Client: An arginine on one of the target's strands catches my eye, a charged residue at a site with plenty of hydrophobic ones. The target is a molybdopterin cofactor biosynthesis MoaD-related C-terminal domain-containing protein from Chloroflexota.

Its sequence is: MVLENRELRALPLWLMRDYLLELGGVEKPDGSIEGDGWQARLTQLEDFSIGSLKVGQIRLEWQAEEAANARVWPILEKKLLRAGG

The starting minibinder, 92 residues long, is: QNKGYRLKVFFEEDKDGDLIARIVAEKDGKIVEEGTLHAKKPATLKRNADKLKKILALILGKKDAEEIIDYFLKPGDVKSLIRIMVYIANNQ

In silico complex, binder last:
């Protein structure tokens, strides 16, 4: 079981949600997103500021079986690097 | 205003499939400064810090440029800086 808890800067919650749905996730009534062998929870955090720049910030709570993590996480991580917004 | 400069981010993959971000400042369609950040190699941030400061100075001014680059340089947080660069490029 892989567990990650990350704060992600310059990444809007709606876009992260869309990525997780695109990767086969289904939104549950409790607000979590579940896929085959993985689960994610997204939390909107207060903005991060540096100089005159102010960007959104979210928390990703990630839980996955090792096989699902190896399959999904590399794809998701590339999307996250491109996702400044 | 940024006096006609634009920041762009281009992504390439290395031999292992890992992402490399090319951070460029353009004016009149020509590249005037360029730096490179490898998503898994924090040393590329240290190596490119001066170029990235020049790029951001053209876009945001020198004070913001130094503050931003120095903030991410200290912990070597290349991935957050790449996303910040994409954010700036999309909101200019």
């Amino acid at each position: 079981m892989v567990l990650e808890n990350r704060e992600l800067r310059a990444l809007p919650l709606w876009l992260m949600r869309d990525y997780l749905l695109e990767l086969g996730g289904v939104e549950k009534p409790d607000g979590s997103i579940e896929g085959d062998g993985w689960q994610a929870r997204l939390t909107q955090l207060e903005d991060f500021s540096i100089g005159s720049l102010k960007v959104g910030q979210i928390r990703l709570e990630w839980q996955a079986e090792e096989a699902a993590n190896a399959r999904v996480w590399p794809i998701l991580e590339k999307k996250l690097l491109r996702a400044g917004g | 205003q940024n006096k006609g400069y634009r920041l762009k981010v281009f992504f390439e993959e290395d031999k292992d499939g890992d992402l490399i971000a090319r951070i460029v400042a353009e004016k009149d369609g020509k590249i005037v400064e360029e730096g490179t950040l490898h998503a898994k190699k924090p040393a590329t941030l240290k190596r490119n810090a001066d170029k990235l400061k020049k790029i951001l100075a053209l876009i945001l001014g020198k004070k913001d440029a130094e503050e931003i680059i120095d903030y991410f340089l200290k912990p070597g947080d290349v991935k957050s800086l790449i996303r910040i660069m994409v954010y700036i490029a999309n909101n200019q």

How do they meet?

Consultant: That arginine is target R9, hydrogen-bonded by binder Y71 and, through its backbone, by binder R83. The binder's second helix lies against target F48 and I50 through L53. Its first two strands meet target K78, L81 and R82, which sit in a helical stretch, and its third helix reaches the target's terminal G84 and G85. The structures and every effect on binding come from computation, not experiment.

Client: How do you rate a design with binder mutations L19->E, E67->V, K79->N and R83->E?

Consultant: Most likely harmful to binding. In the third helix, N79 lacks the lysine's salt bridge to target E77, while E83 loses the hydrogen bond to target R9 and only grazes target L80 and L81. These losses may outweigh E19's new salt bridge to target R82, though no mutation is isolated.

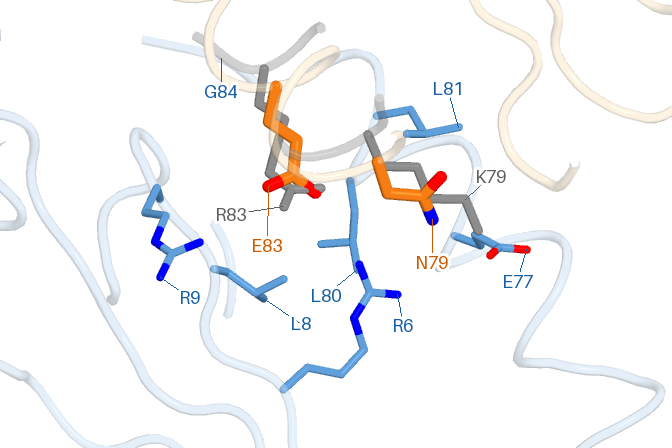
Binder R83->E and K79->N near target R9, E77, L80 and L81, with old side chains gray, new ones orange and target residues blue. Dashes in these pictures mark polar contacts in a single prediction; the description keeps to bonds found in a majority of the models.

Client: Is binding worse or better with L19->M?

Consultant: Neither; it is predicted to be about the same. On the second strand, methionine rests against target K78 and L81 as leucine does, a plausible exchange of similarly sized hydrophobic residues. L19 stays.

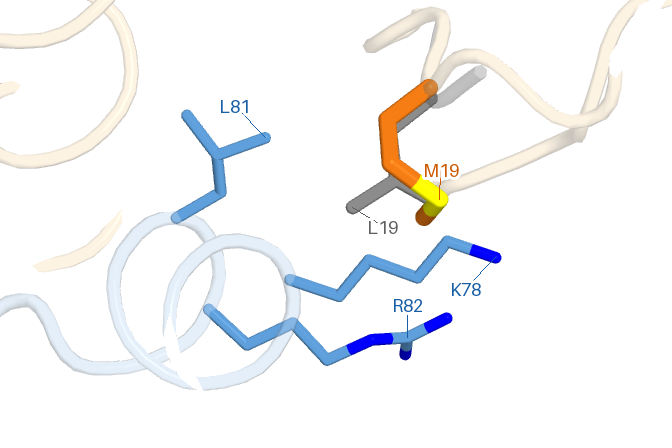
Binder L19->M beside target K78, L81 and R82.

Client: Will the target be bound less tightly after E13->D, V86->E and N90->R?

Consultant: Yes, less tightly, by prediction. D13 keeps the salt bridge to target K78, and E86 still meets target G84. R90 trades a hydrogen bond to that glycine's backbone for contact with target G85, and binder R83 loses its bond to target R9. Either lost bond could contribute.

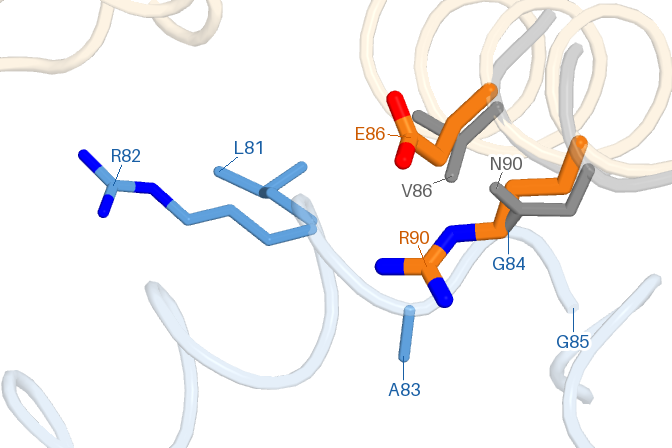
Binder V86->E and N90->R beside target L81 through G85.

Client: Does F11->Y hurt or help binding?

Consultant: It is predicted to hurt. This first-strand ring still lies against target R82, and tyrosine adds a hydrogen bond to the backbone of target L81. The contacts don't explain the decline.

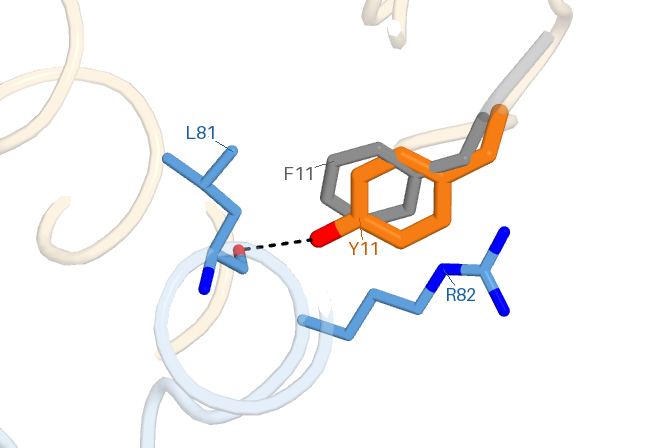
Binder F11->Y beside target L81 and R82.

Client: How would you rate N90->I?

Consultant: Harmful, the prediction says. The asparagine on the third helix hydrogen-bonds to the backbone of target G84, whereas isoleucine only brushes it. An exposed backbone offers polar groups that a hydrocarbon side chain cannot satisfy, which probably accounts for the loss.

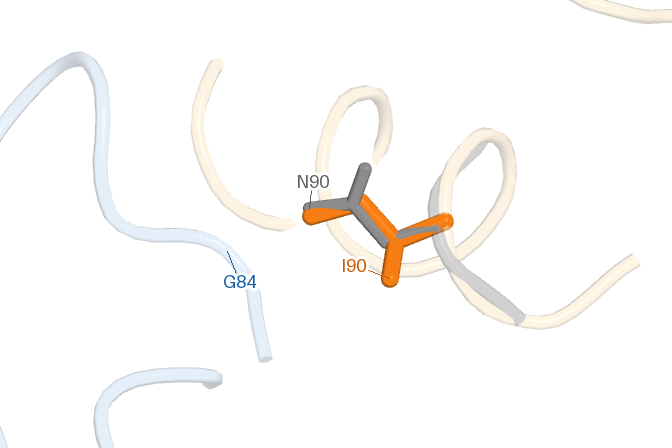
Binder N90->I beside target G84.

Client: Is binding worse or better with S80->D?

Consultant: Better, as computed. Serine at this third-helix position has no lasting target contact. Aspartate lies against target R9, forms a salt bridge with it and hydrogen-bonds to its backbone, so a short acidic side chain seems well matched here. D80 joins the working design, the best so far and the base for further mutations.

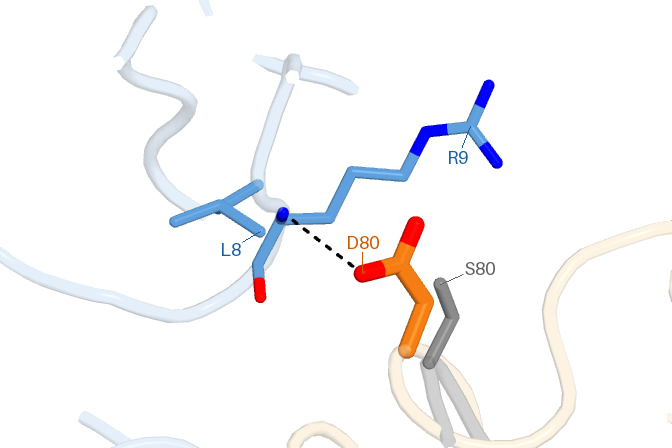
Binder S80->D beside target L8 and R9.

Client: Will the target be held less tightly after F11->L, I68->T, F72->L and I84->L?

Consultant: Yes, far less tightly, by prediction. Beforehand, binder F11 meets target L81 and R82, while binder I68 and F72 cover target F48, I50 and L53. Afterward, the binder cannot be placed reliably, so there are no new contacts to compare. Shrinking several hydrophobic side chains together may remove too much support.

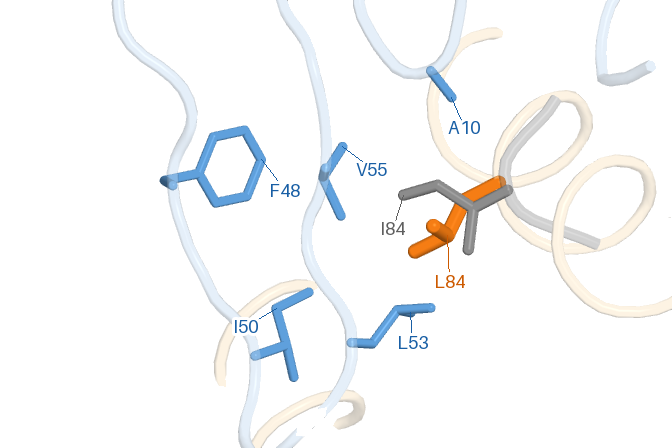
Binder I84->L with target A10, F48, I50, L53 and V55.

Client: Tell me whether F11->W, E67->I and P75->E hurt or help.

Consultant: Together they help predicted binding. W11 offers a broader ring to target L81 and R82. On the second helix, I67 replaces a backbone hydrogen bond to target G51 with packing, and E75 has no steady partner. Better packing may offset losses such as binder E13's salt bridge to target K78, but no single mutation can take the credit. All three enter the working design.

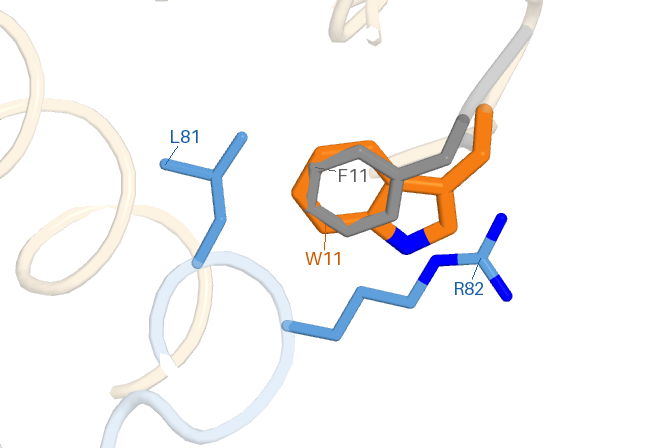
Binder F11->W beside target L81 and R82.

Client: What is your rating of I67->L, Y71->F, F72->M and Y87->V?

Consultant: Most likely harmful. Lacking the hydroxyl, F71 touches target R9 without hydrogen-bonding to it. The small V87 meets target G84, where tyrosine spans target V55 and G85. L67 and M72 find target I50 and F48 respectively, apparently without making up the difference.

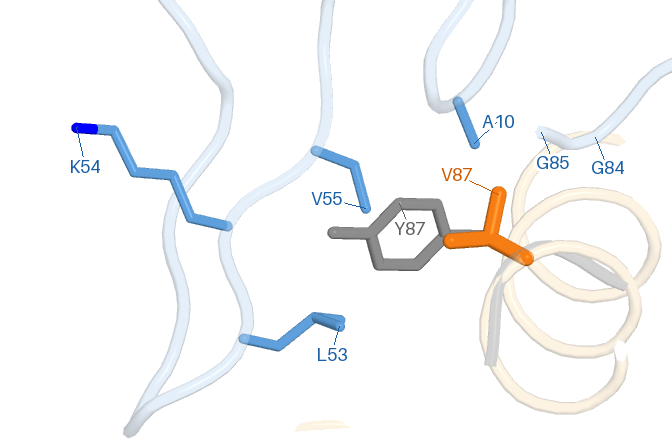
Binder Y87->V near target L53, V55, G84 and G85.

Client: Is binding worse or better with L19->F, Y71->H, R83->K and Y87->F?

Consultant: Far worse, in the prediction. Binder R83 bonds to the backbone of target R9 and lies against target A10, L80, L81 and G84; lysine keeps only L80. Positive charge alone seems a poor substitute for arginine's broad, flat tip. However, H71 also loses its bond to target R9, and F87 leaves target G85, so the blame may be shared.

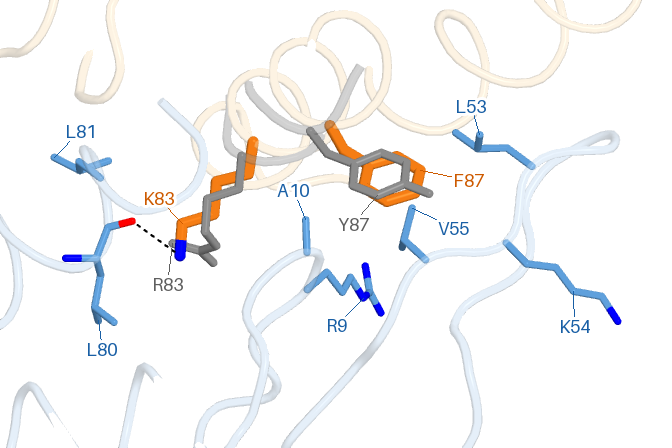
Binder R83->K and Y87->F near target R9, A10, V55 and L80.

Client: Will the target be bound less tightly after T44->S, K79->Q and I88->L?

Consultant: No, about equally tightly, as modelled. Q79 removes a positive charge near target R6 and hydrogen-bonds to target E77, which looks favorable yet brings this design no clear gain. Binder position 44 stays off the interface, and 88 still only skims target L53. The working design is unchanged.

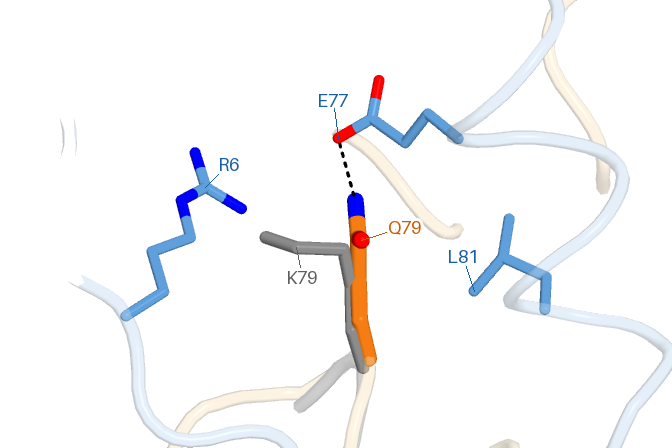
Binder K79->Q beside target R6, E77 and L81.

Client: Does L19->F alone hurt or help?

Consultant: It hurts computed binding. Phenylalanine keeps target K78 and L81 but loses target R82, and nearby binder G17 loses its backbone hydrogen bond to target K78. Since flexible methionine is tolerated in the starting design, the rigid ring may be too bulky here.

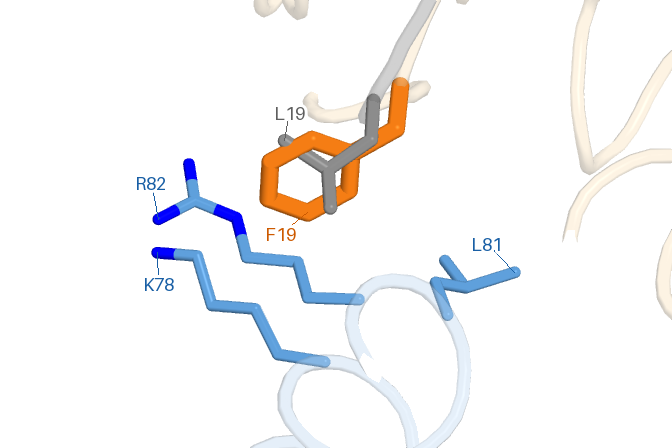
Binder L19->F beside target K78, L81 and R82.

Client: How do you rate E13->R, R83->K, V86->P and Y87->H?

Consultant: Very harmful, by prediction. K83 again retains only target L80, and H87 loses target G85. R13 brings a positive charge toward target K78, and P86, though still against target G84, may distort the third helix. Binder G17 and D80 also lose hydrogen bonds to the target, so several causes are plausible.

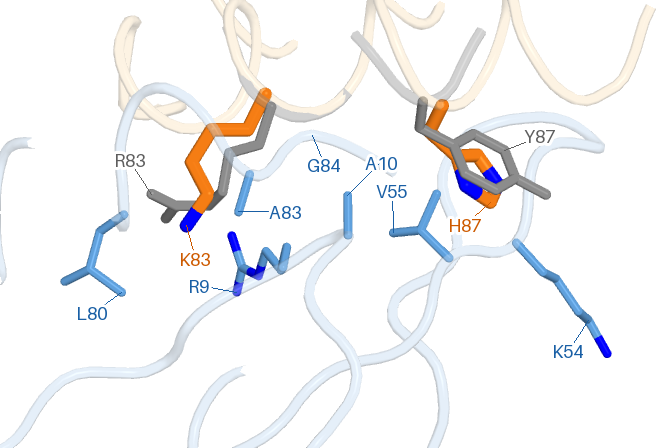
Binder R83->K and Y87->H near target R9, A10, V55 and L80.

Client: Is binding worse or better with A39->F, D80->Y and Y87->M?

Consultant: It is expected to be much worse. Y80 lies against target R9, F48 and V55 but gives up aspartate's salt bridge and hydrogen bond to that arginine. M87 shifts from target V55 and G85 to A10 and L53, while loop residue F39 keeps target L81. The new packing apparently cannot replace what is lost.

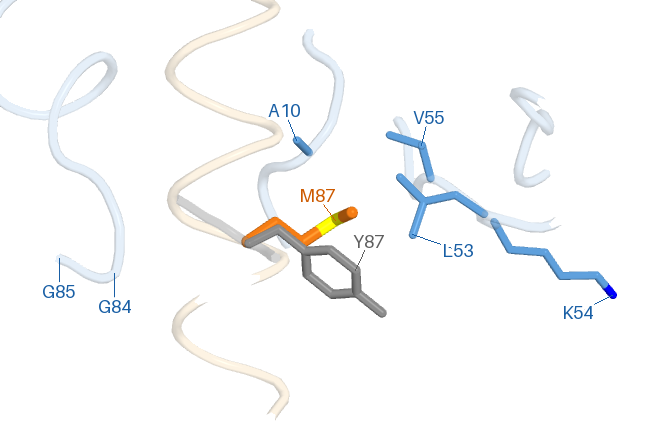
Binder Y87->M near target A10, L53, V55 and G85.

Client: Will the target be held less tightly after G35->A, K41->Y, L60->I and K79->Q?

Consultant: No, more tightly, the prediction says. Q79 turns a like-charge encounter with target R6 into a hydrogen bond and still touches target L81, and binder E13 regains its salt bridge to target K78. Yet K79->Q also appears in a design with no clear gain, so the other mutations may matter despite making no steady target contact, perhaps by adjusting the fold. All four pass into the working design.

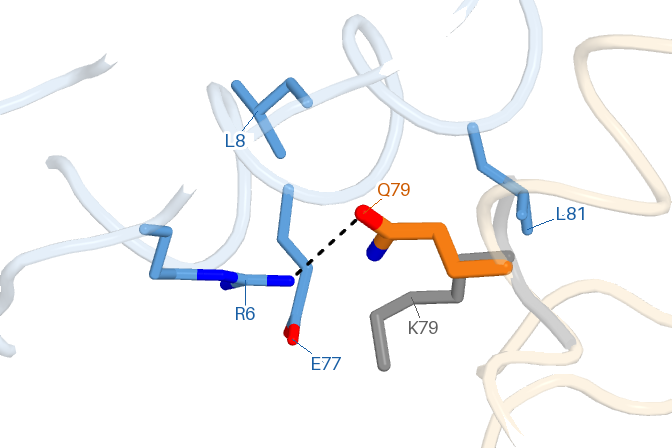
Binder K79->Q beside target R6, L8, E77 and L81.

Client: Say whether E13->L, I68->L and F72->M hurt or help.

Consultant: They hurt predicted binding badly. Uncharged L13 cannot keep the salt bridge to target K78. M72 gives up the ring's contact with target R9, and binder D77 loses its salt bridge to that arginine, while L68 still meets target I50. Weaker engagement of the two basic residues is a plausible cause.

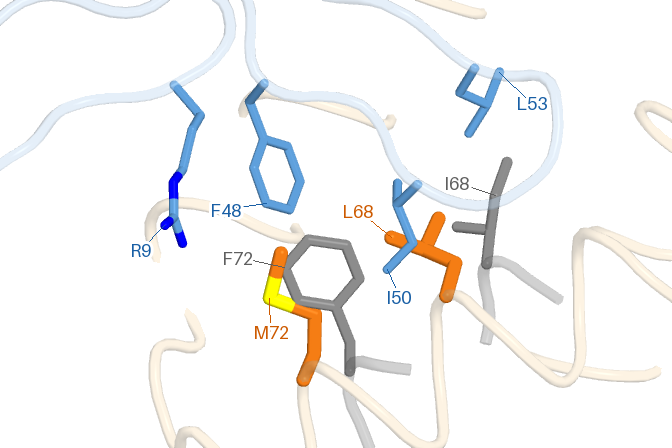
Binder I68->L and F72->M near target R9, F48, I50 and L53.

Client: How would you rate F72->Y, R83->Y and Y87->W?

Consultant: Most likely very harmful. Y83 rests on target L80 and L81 but lacks arginine's hydrogen bonds to the backbones of target R9 and L80. Y72 only grazes target R9, and W87 gains target A10 while losing G84. The lost backbone bonds are a reasonable suspect, though not an isolated one.

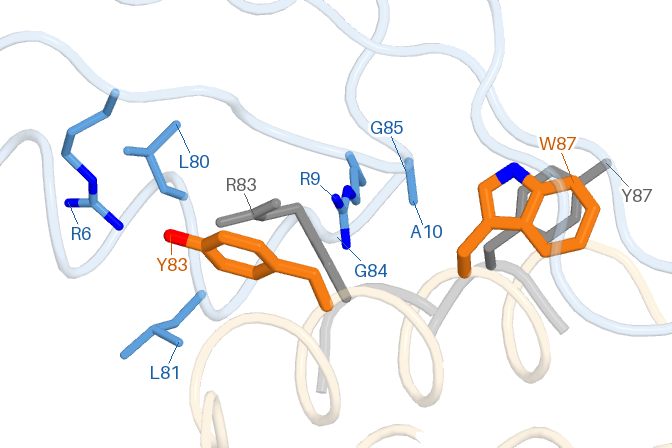
Binder R83->Y and Y87->W near target R9, A10, L80, L81 and G84.

Client: Is binding worse or better with I82->K?

Consultant: Worse, as computed. This third-helix lysine keeps contact with target L81 and adds a hydrogen bond to its backbone. Elsewhere, binder E13 and E75 lose salt bridges to target K78 and R9 respectively, and binder F72 leaves that arginine. Extra positive charge may sit poorly against so basic a surface.

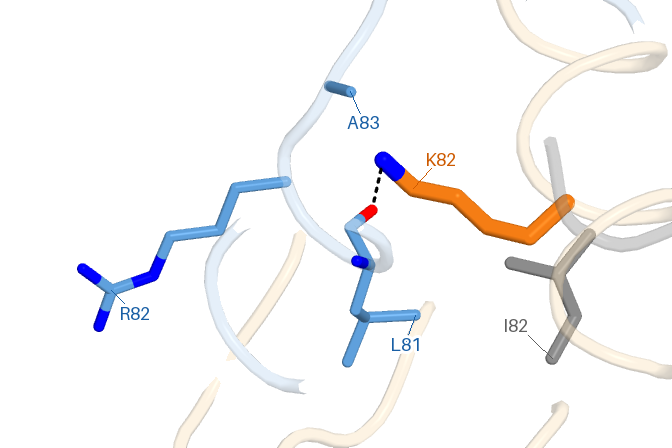
Binder I82->K beside target L81, R82 and A83.

Client: Which design comes out best overall?

Consultant: The working design carrying F11->W, G35->A, K41->Y, L60->I, E67->I, P75->E, K79->Q and S80->D. It is predicted to bind far better than the start, and its interface is modelled with confidence.

Its sequence is: QNKGYRLKVFWEEDKDGDLIARIVAEKDGKIVEEATLHAKYPATLKRNADKLKKILALIIGKKDAEIIIDYFLKEGDVQDLIRIMVYIANNQ

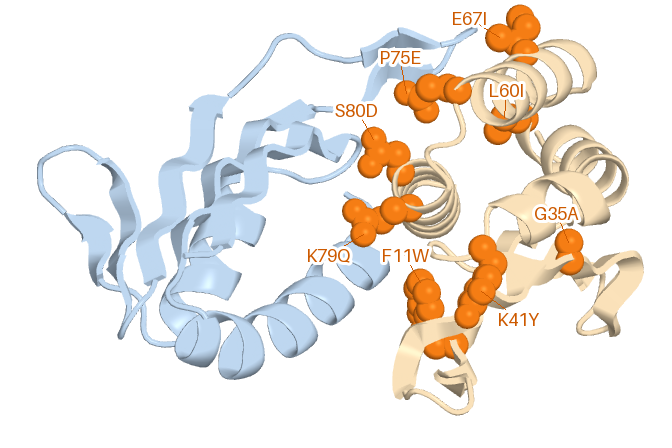
The whole final complex, with the target pale blue, the binder pale orange and side chains that differ from the start as orange spheres.

Client: So what does this target want from a binder?

Consultant: The predictions favor acidic and aromatic partners around target R9. Binder D80 is the only gain traced to a single mutation; in the best design, E75 and D77 add salt bridges, Y71 a hydrogen bond and F72 packing. They also favor side chains that bond to the target's backbone, namely binder N90 and R83, with Y87 spanning target V55 and the terminal glycines. The case for R83 and Y87 rests on combined mutations.

Hydrophobic binder residues complete the modelled interface: W11, L19 and I82 around target L81, and I67 and I68 against target I50. Binder E13 pairs with target K78, and neutral Q79 with target R6. The predictions argue against phenylalanine at binder position 19, tyrosine at 11, lysine at 82 and isoleucine at 90, and against accepting a new hydrogen bond without checking what the rest of the interface loses.